Interviewer: The target is acylphosphatase from an unclassified Helicobacter: MTYHILATGKVQGVGFRNMTERLAKLLNLKGTVQNLENGQVEIYINADEKDLESLKASLFEGNSKSRLDKLDCKVIDDIDFEDFVVLR

The starting nanobody, numbered sequentially along its chain, is: EVQLVESGGGLVQPGGSLRLSCAASGRTSSIKSVGWFRQAPGQEREFVALIRLKSGSPDYSDSAKGRFTISRDNAKNTVYLQMNSLKPEDTGVYFCAAHVPRSPNRIYWGQGTQVTVSS

Co-folded model of the target and the binder:
Amino acid sequence: MTYHILATGKVQGVGFRNMTERLAKLLNLKGTVQNLENGQVEIYINADEKDLESLKASLFEGNSKSRLDKLDCKVIDDIDFEDFVVLR
Amino acid sequence: EVQLVESGGGLVQPGGSLRLSCAASGRTSSIKSVGWFRQAPGQEREFVALIRLKSGSPDYSDSAKGRFTISRDNAKNTVYLQMNSLKPEDTGVYFCAAHVPRSPNRIYWGQGTQVTVSS
């Protein structure tokens, strides 16, 4: 499945994209992560539900909850990613 | 299930060395990759190094390259992080994490070991 995720909180300029990339690589997941102009971080990821839950839990755990406020996740039409890429 | 225990942390002077161990128990044959992460108080947890257990292929953060070496002993179910030329900014709790693709949690975290680099 392909998930679209919006991260809300103090998530830009704090290493969040790098942490997302590294956890995705640990889990062998493909997708993208990008800062948005509104201050959110946008993630697209190819994952099953358990991989997604593990990624989410690790992102909250690694960034004490005072920095990451929420992750809004939804399933979207499949996009096949070949790698995990940090987008500008 | 998999349990991870880190050890080898301690207090060291700048320029010193430490070797961390991440010992795995439980369903260890299912572990695909192991990573090291670190977290200073009030800071975001950050990546340090990763090793793929089958190939032995490592990956490093920019801050770790040239100073740290990740390695494995598959027979002992242990992953090591050799840290040389330590700096005060390396201070923090070091956690290992294991990817277990056929498990309920997919990622298992250790409890952490403290590394303090101080004069």
């Amino acid at each position: 499945m392909t998930y679209h995720i919006l991260a809300t909180g103090k998530v830009q300029g704090v290493g969040f994209r790098n942490m997302t990339e590294r956890l995705a690589k640990l889990l062998n997941l493909k997708g993208t992560v990008q800062n948005l102009e509104n201050g959110q971080v946008e993630i697209y990821i190819n994952a099953d539900e358990k991989d997604l839950e593990s990624l989410k839990a690790s992102l909250f755990e690694g960034n004490s909850k005072s920095r990451l406020d929420k992750l809004d996740c939804k399933v979207i039409d499949d996009i096949d990613f070949e790698d995990f890429v940090v987008l500008r | 299930e998999v349990q991870l225990v880190e050890s080898g942390g301690g207090l060291v002077q700048p320029g010193g060395s430490l070797r961390l161990s991440c010992a795995a128990s439980g369903r260890t044959s299912s572990i695909k990759s192991v990573g090291w992460f670190r977290q200073a108080p009030g800071q975001e947890r950050e990546f340090v190094a990763l090793i793929r257990l089958k190939s032995g292929s490592p990956d490093y953060s920019d801050s770790a390259k040239g100073r740290f070496t990740i390695s494995r002993d598959n027979a002992k179910n242990t992953v090591y992080l050799q840290m040389n030329s330590l700096k005060p900014e390396d201070t923090g709790v070091y956690f290992c994490a294991a990817h277990v693709p056929r498990s309920p949690n997919r990622i298992y975290w250790g409890q952490g070991t403290q590394v303090t680099v101080s004069s």

Designer: All the structures here are computed, and every change in binding is a prediction rather than a measurement.

Interviewer: What does the swap G35M do?

Designer: Predicted binding is greatly reduced. The binder's Gly35, in CDR1, only grazes the target's Leu26, and with methionine the nanobody has no reliable placement. Glycine has no side chain, so there may be too little room here for a long one. The start remains the running best.

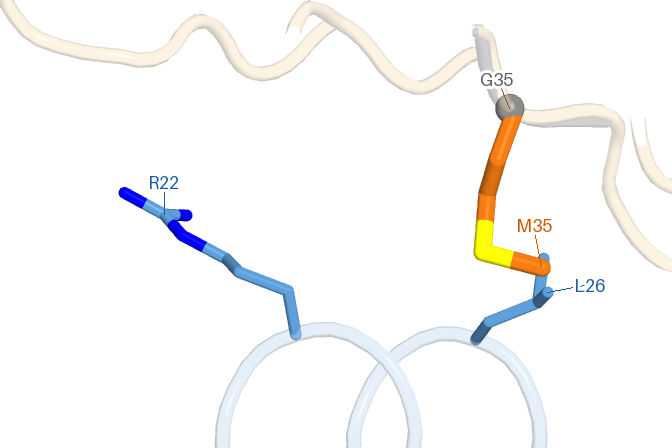
G35M overlaid on the earlier pose near target Arg22 and Leu26, with the old side chain gray, the new one orange and target residues blue. The close-ups each come from a single predicted structure, whose polar contacts are dashed; the text counts only contacts that most of the models share.

Interviewer: What about N105K, in CDR3?

Designer: Computed binding goes up sharply, making this the running best. Lys105 keeps the backbone hydrogen bond that Asn105 makes to the target's Ser54, and the binder's Ile107 gains its own backbone bond to that serine. The lysine side chain shows no new partner, so it may help by settling the loop against the target's helix.

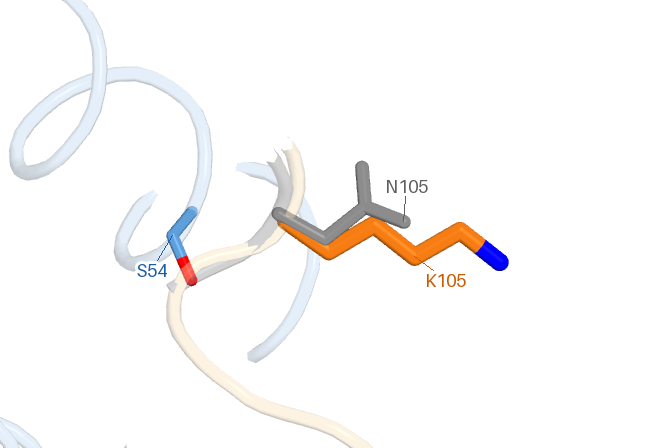
N105K beside target Ser54.

Interviewer: With Lys105 in place, how does R52Q fare?

Designer: Predicted binding is essentially unchanged. Neither arginine nor glutamine at this CDR2 position keeps a lasting contact with the target, so the positive charge seems dispensable. The running best keeps Arg52.

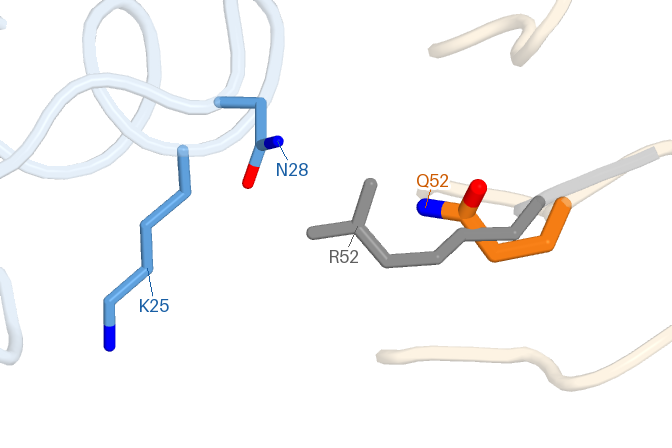
R52Q with target Lys25 and Asn28.

Interviewer: And S33L together with R52E?

Designer: The pair is predicted to diminish binding severely, and is dropped. The binder's Ser33, in CDR1, just brushes the target's Leu26, while Arg52 has no steady partner. After the swaps, the model cannot place the nanobody with confidence. Leucine might crowd the interface, or glutamate might be less tolerated than neutral glutamine; this design cannot separate the two.

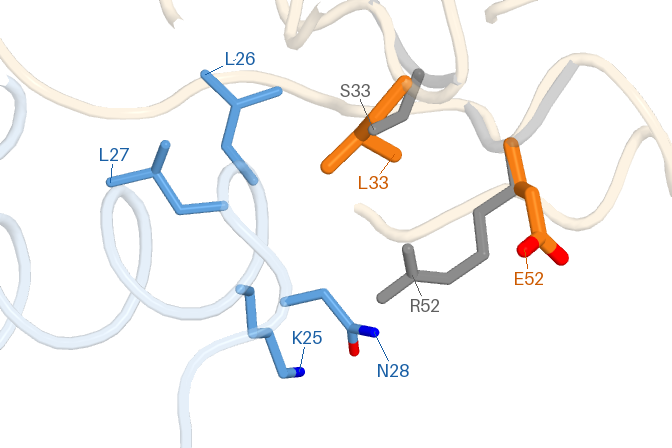
S33L and R52E overlaid on the earlier pose, with target Lys25, Leu26, Leu27 and Asn28.

Interviewer: What happens with L50F plus R106K?

Designer: Computed binding goes down steeply, and neither swap is kept. In the running best, CDR2's Leu50 lightly touches the target's Lys25 and Leu26. CDR3's Arg106 forms salt bridges with the target's Asp48 and Asp51 and rests against its Lys50, Asp51 and Ser54. The variant has no dependable pose. Lysine keeps the charge but lacks arginine's broad, forked tip, which could matter, although the added phenylalanine could also be responsible.

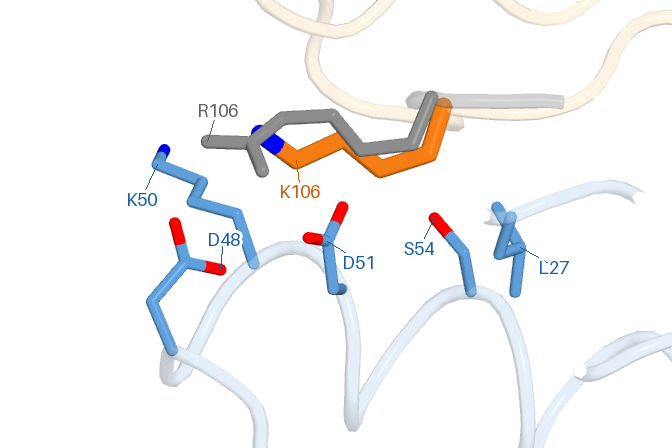
R106K with target Leu27, Asp48, Lys50, Asp51 and Ser54.

Interviewer: How about I107M, in CDR3?

Designer: Predicted binding is reduced. Ile107 lies against the target's Leu26 and Leu27. Methionine keeps both and reaches Leu23 too, but the backbone bond to the target's Ser54 disappears, as does the contact between the binder's Glu44 and the target's Asn63. Branched isoleucine may hold the loop in shape better than flexible methionine, so touching more leucines need not help. Ile107 stays.

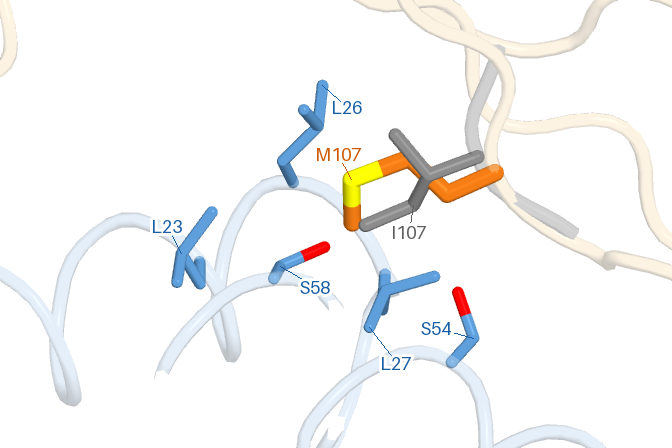
I107M among target Leu23, Leu26, Leu27, Ser54 and Ser58.

Interviewer: Suppose the same loop takes P104D and I107D.

Designer: Predicted binding is heavily reduced, so both are discarded. The binder's Pro104 only skims the target's Lys50, whereas Ile107 supplies leucine packing and a backbone bond. With two aspartates, no convincing arrangement emerges. A charge against greasy leucines is probably costly, but losing proline's rigidity may contribute as well.

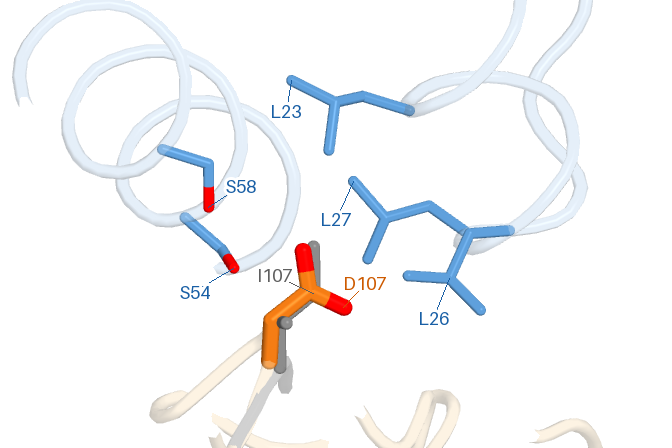
I107D overlaid on the earlier pose, with target Leu23, Leu26, Leu27, Ser54 and Ser58.

Interviewer: What does K105S do?

Designer: It is predicted to diminish binding drastically. The binder's Lys105 bonds to the target's Ser54 through its backbone, which serine could in principle do too, yet the pose becomes uncertain. The contacts don't explain this; perhaps the side chain influences the loop's shape. Lys105 is retained.

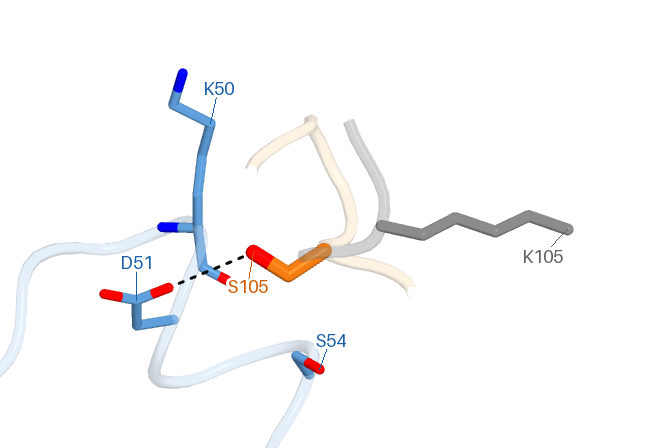
K105S near target Lys50, Asp51 and Ser54.

Interviewer: And K54S with P58T, in the binder's CDR2?

Designer: Predicted binding is improved, and both swaps enter the running best. Neither position has a steady target contact before or after, so the interface offers no explanation. Removing a charge and a rigid proline might act indirectly on the loop, but neither swap can be credited alone.

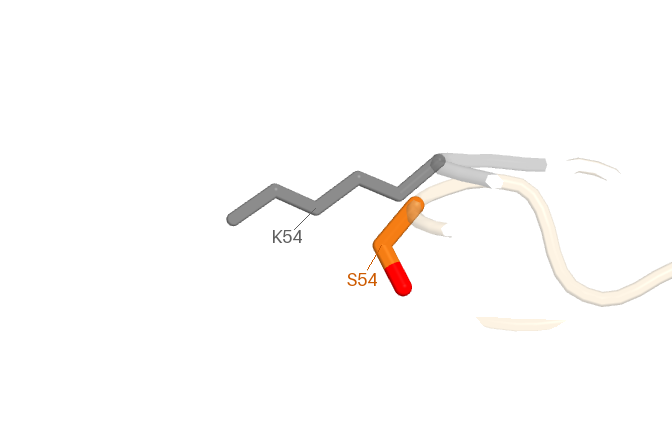
K54S, with no target residue close enough to be drawn.

Interviewer: On that background, what comes of R102F?

Designer: Computed binding stays about level. Although position 102 belongs to CDR3, neither its arginine nor the aromatic replacement engages the target consistently. That probably explains why such different chemistry matters so little. Arg102 remains.

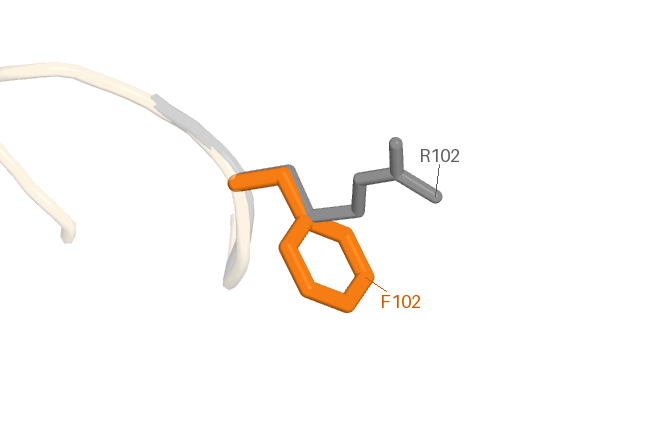
R102F, with no target residue near enough to be shown.

Interviewer: What about L50E combined with R106K?

Designer: Computed binding goes far down, leaving the running best as it is. The binder's Leu50 starts with a glancing contact to the target's Leu26, and Arg106 with its salt bridges to Asp48 and Asp51. The variant has no trustworthy placement. Both designs carrying R106K fare this way, which casts suspicion on it, but a glutamate beside a leucine could be harmful in itself.

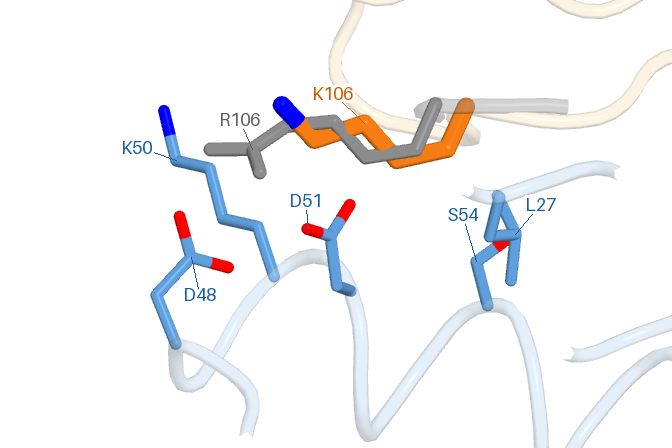
R106K alongside target Leu27, Asp48, Lys50, Asp51 and Ser54.

Interviewer: How does K105S fare now that the binder carries Ser54 and Thr58?

Designer: Again, predicted binding is greatly reduced. Lys105 makes its backbone bond to the target's Ser54, while the serine version cannot be positioned reliably. The preference for lysine holds with either CDR2, so it stays.

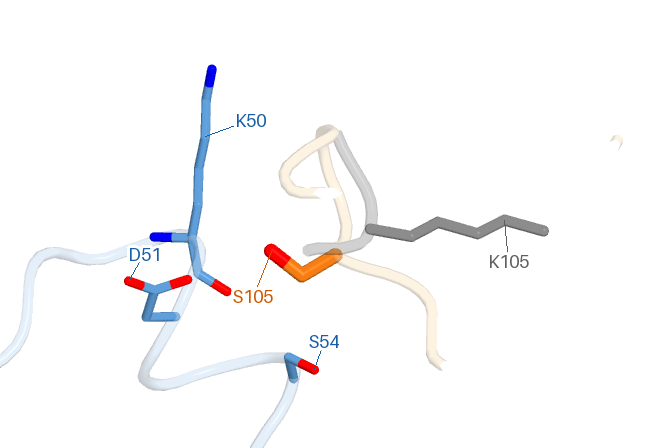
K105S with target Lys50, Asp51 and Ser54.

Interviewer: And L50F by itself?

Designer: This swap is predicted to boost binding, and it joins the running best. Where the binder's Leu50 hardly reaches the target's Leu26, Phe50 packs against it, while the framework's Phe37 gives up its contact with that leucine. The larger ring seems to cover this hydrophobic spot better. That also points to R106K as the likelier problem in their earlier pairing, though the background has changed since.

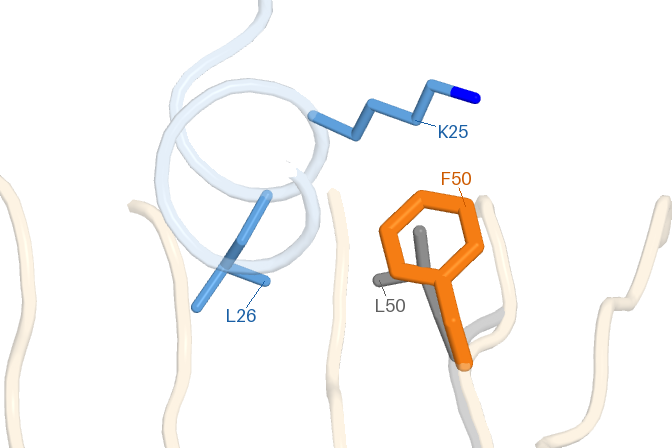
L50F beside target Lys25 and Leu26.

Interviewer: With Phe50 carried forward, what does D59I do in CDR2?

Designer: Computed binding goes down by a wide margin. The binder's Asp59 forms a salt bridge with the target's Arg22. Isoleucine loses it and leans on the target's Lys25 instead, while the binder's Arg106 picks up contact with the target's Ser54. That packing apparently cannot replace the charge pair, and Asp59 is kept.

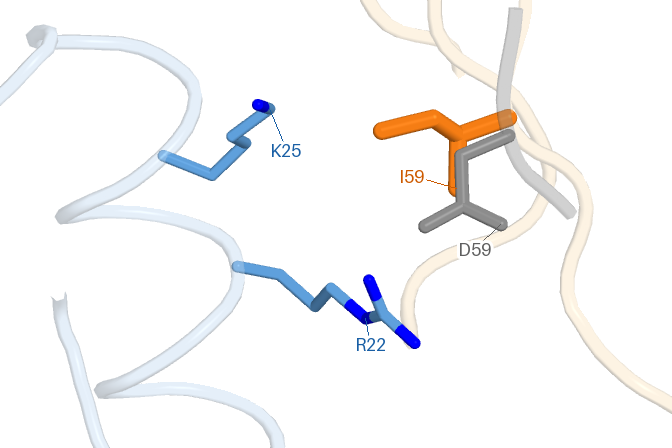
D59I with target Arg22 and Lys25.

Interviewer: What happens with R106V?

Designer: Predicted binding is severely reduced, and the swap is dropped. The binder's Arg106 pairs with the target's Asp48 and Asp51 and lies along its Lys50; with valine, no clear pose is found. A short, uncharged side chain can form neither salt bridge, which plausibly removes an anchor for CDR3.

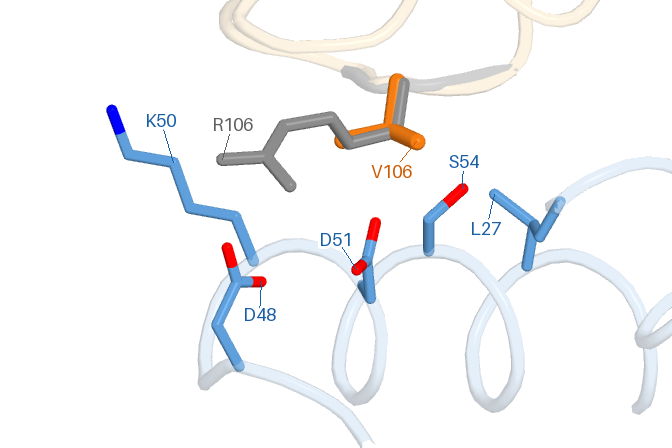
R106V overlaid on the earlier pose, with target Leu27, Asp48, Lys50, Asp51 and Ser54.

Interviewer: And R106I?

Designer: It too is predicted to diminish binding greatly, again without a settled pose. Isoleucine is slightly larger than valine but offers the target's two aspartates no charge or hydrogen bonds. This acidic patch appears to suit arginine, so Arg106 stays.

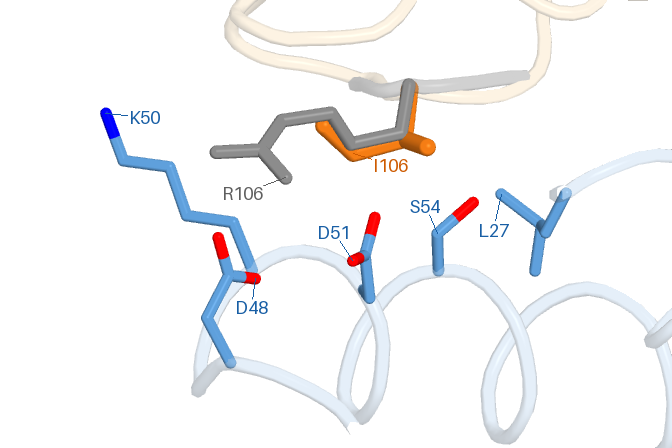
R106I overlaid on the earlier pose, with target Leu27, Asp48, Lys50, Asp51 and Ser54.

Interviewer: What about D59N?

Designer: Computed binding goes down sharply, so Asp59 remains. Asparagine has nearly the same shape, but the salt bridge to the target's Arg22 becomes a hydrogen bond. Other contacts shift too. The binder's Phe37 regains the target's Leu26, Arg52 bonds to the backbone of Lys25, and Tyr60's backbone bonds to Arg22. Meanwhile, the binder's Ile107 loses both its packing on Leu26 and its backbone bond to Ser54. Taken with the isoleucine result, this suggests that the negative charge itself matters.

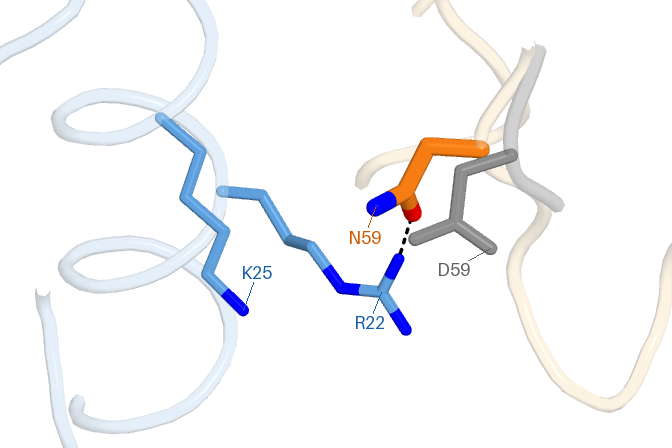
D59N with target Arg22 and Lys25.

Interviewer: Which design is best overall?

Designer: The one carrying N105K, K54S, P58T and L50F. Its predicted binding is greatly improved over the start, and its interface is modelled with confidence. Its sequence is: EVQLVESGGGLVQPGGSLRLSCAASGRTSSIKSVGWFRQAPGQEREFVAFIRLSSGSTDYSDSAKGRFTISRDNAKNTVYLQMNSLKPEDTGVYFCAAHVPRSPKRIYWGQGTQVTVSS

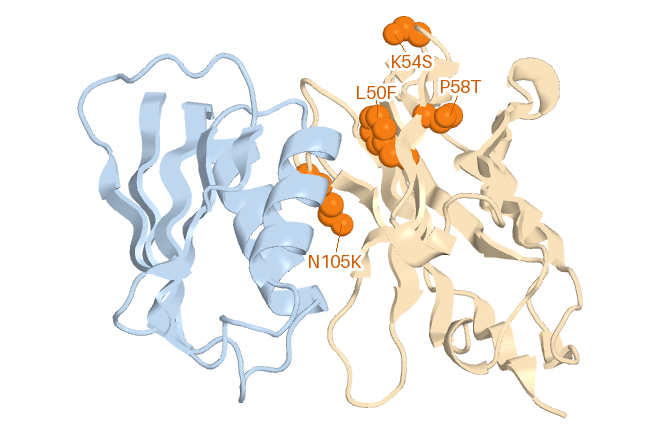
The final complex, with the target pale blue, the binder pale orange and the side chains that differ from the start as orange spheres.

Interviewer: What does this target want from a binder?

Designer: The predictions favor hydrophobic cover for its helical leucines, flanked by matched charges. The binder's Phe50 meets the target's Leu26, while His99 and branched Ile107 cover Leu26 and Leu27. Acidic Asp59 pairs with the target's Arg22, and Arg106 with its Asp48 and Asp51. Lysine is preferred at binder position 105, where its backbone and that of Ile107 bond to the target's Ser54.

The framework contributes too, although these designs leave it unvaried. The binder's Phe37, Phe47 and Trp109 lie against the target's Met19, Arg22 and Leu23 between them, Glu44 pairs with the target's Arg67, and Arg45 shares a backbone bond with its Gly62.

The predictions argue against neutralizing binder position 59, replacing Arg106 with hydrophobic residues or probably even lysine, and putting methionine at 35 or 107 or serine at 105. Acidic residues facing the leucines are also suspect, though they appear only in paired swaps. Away from the contacts, R52Q and R102F make little difference, while the binder's Ser54 and Thr58 are favored as a pair.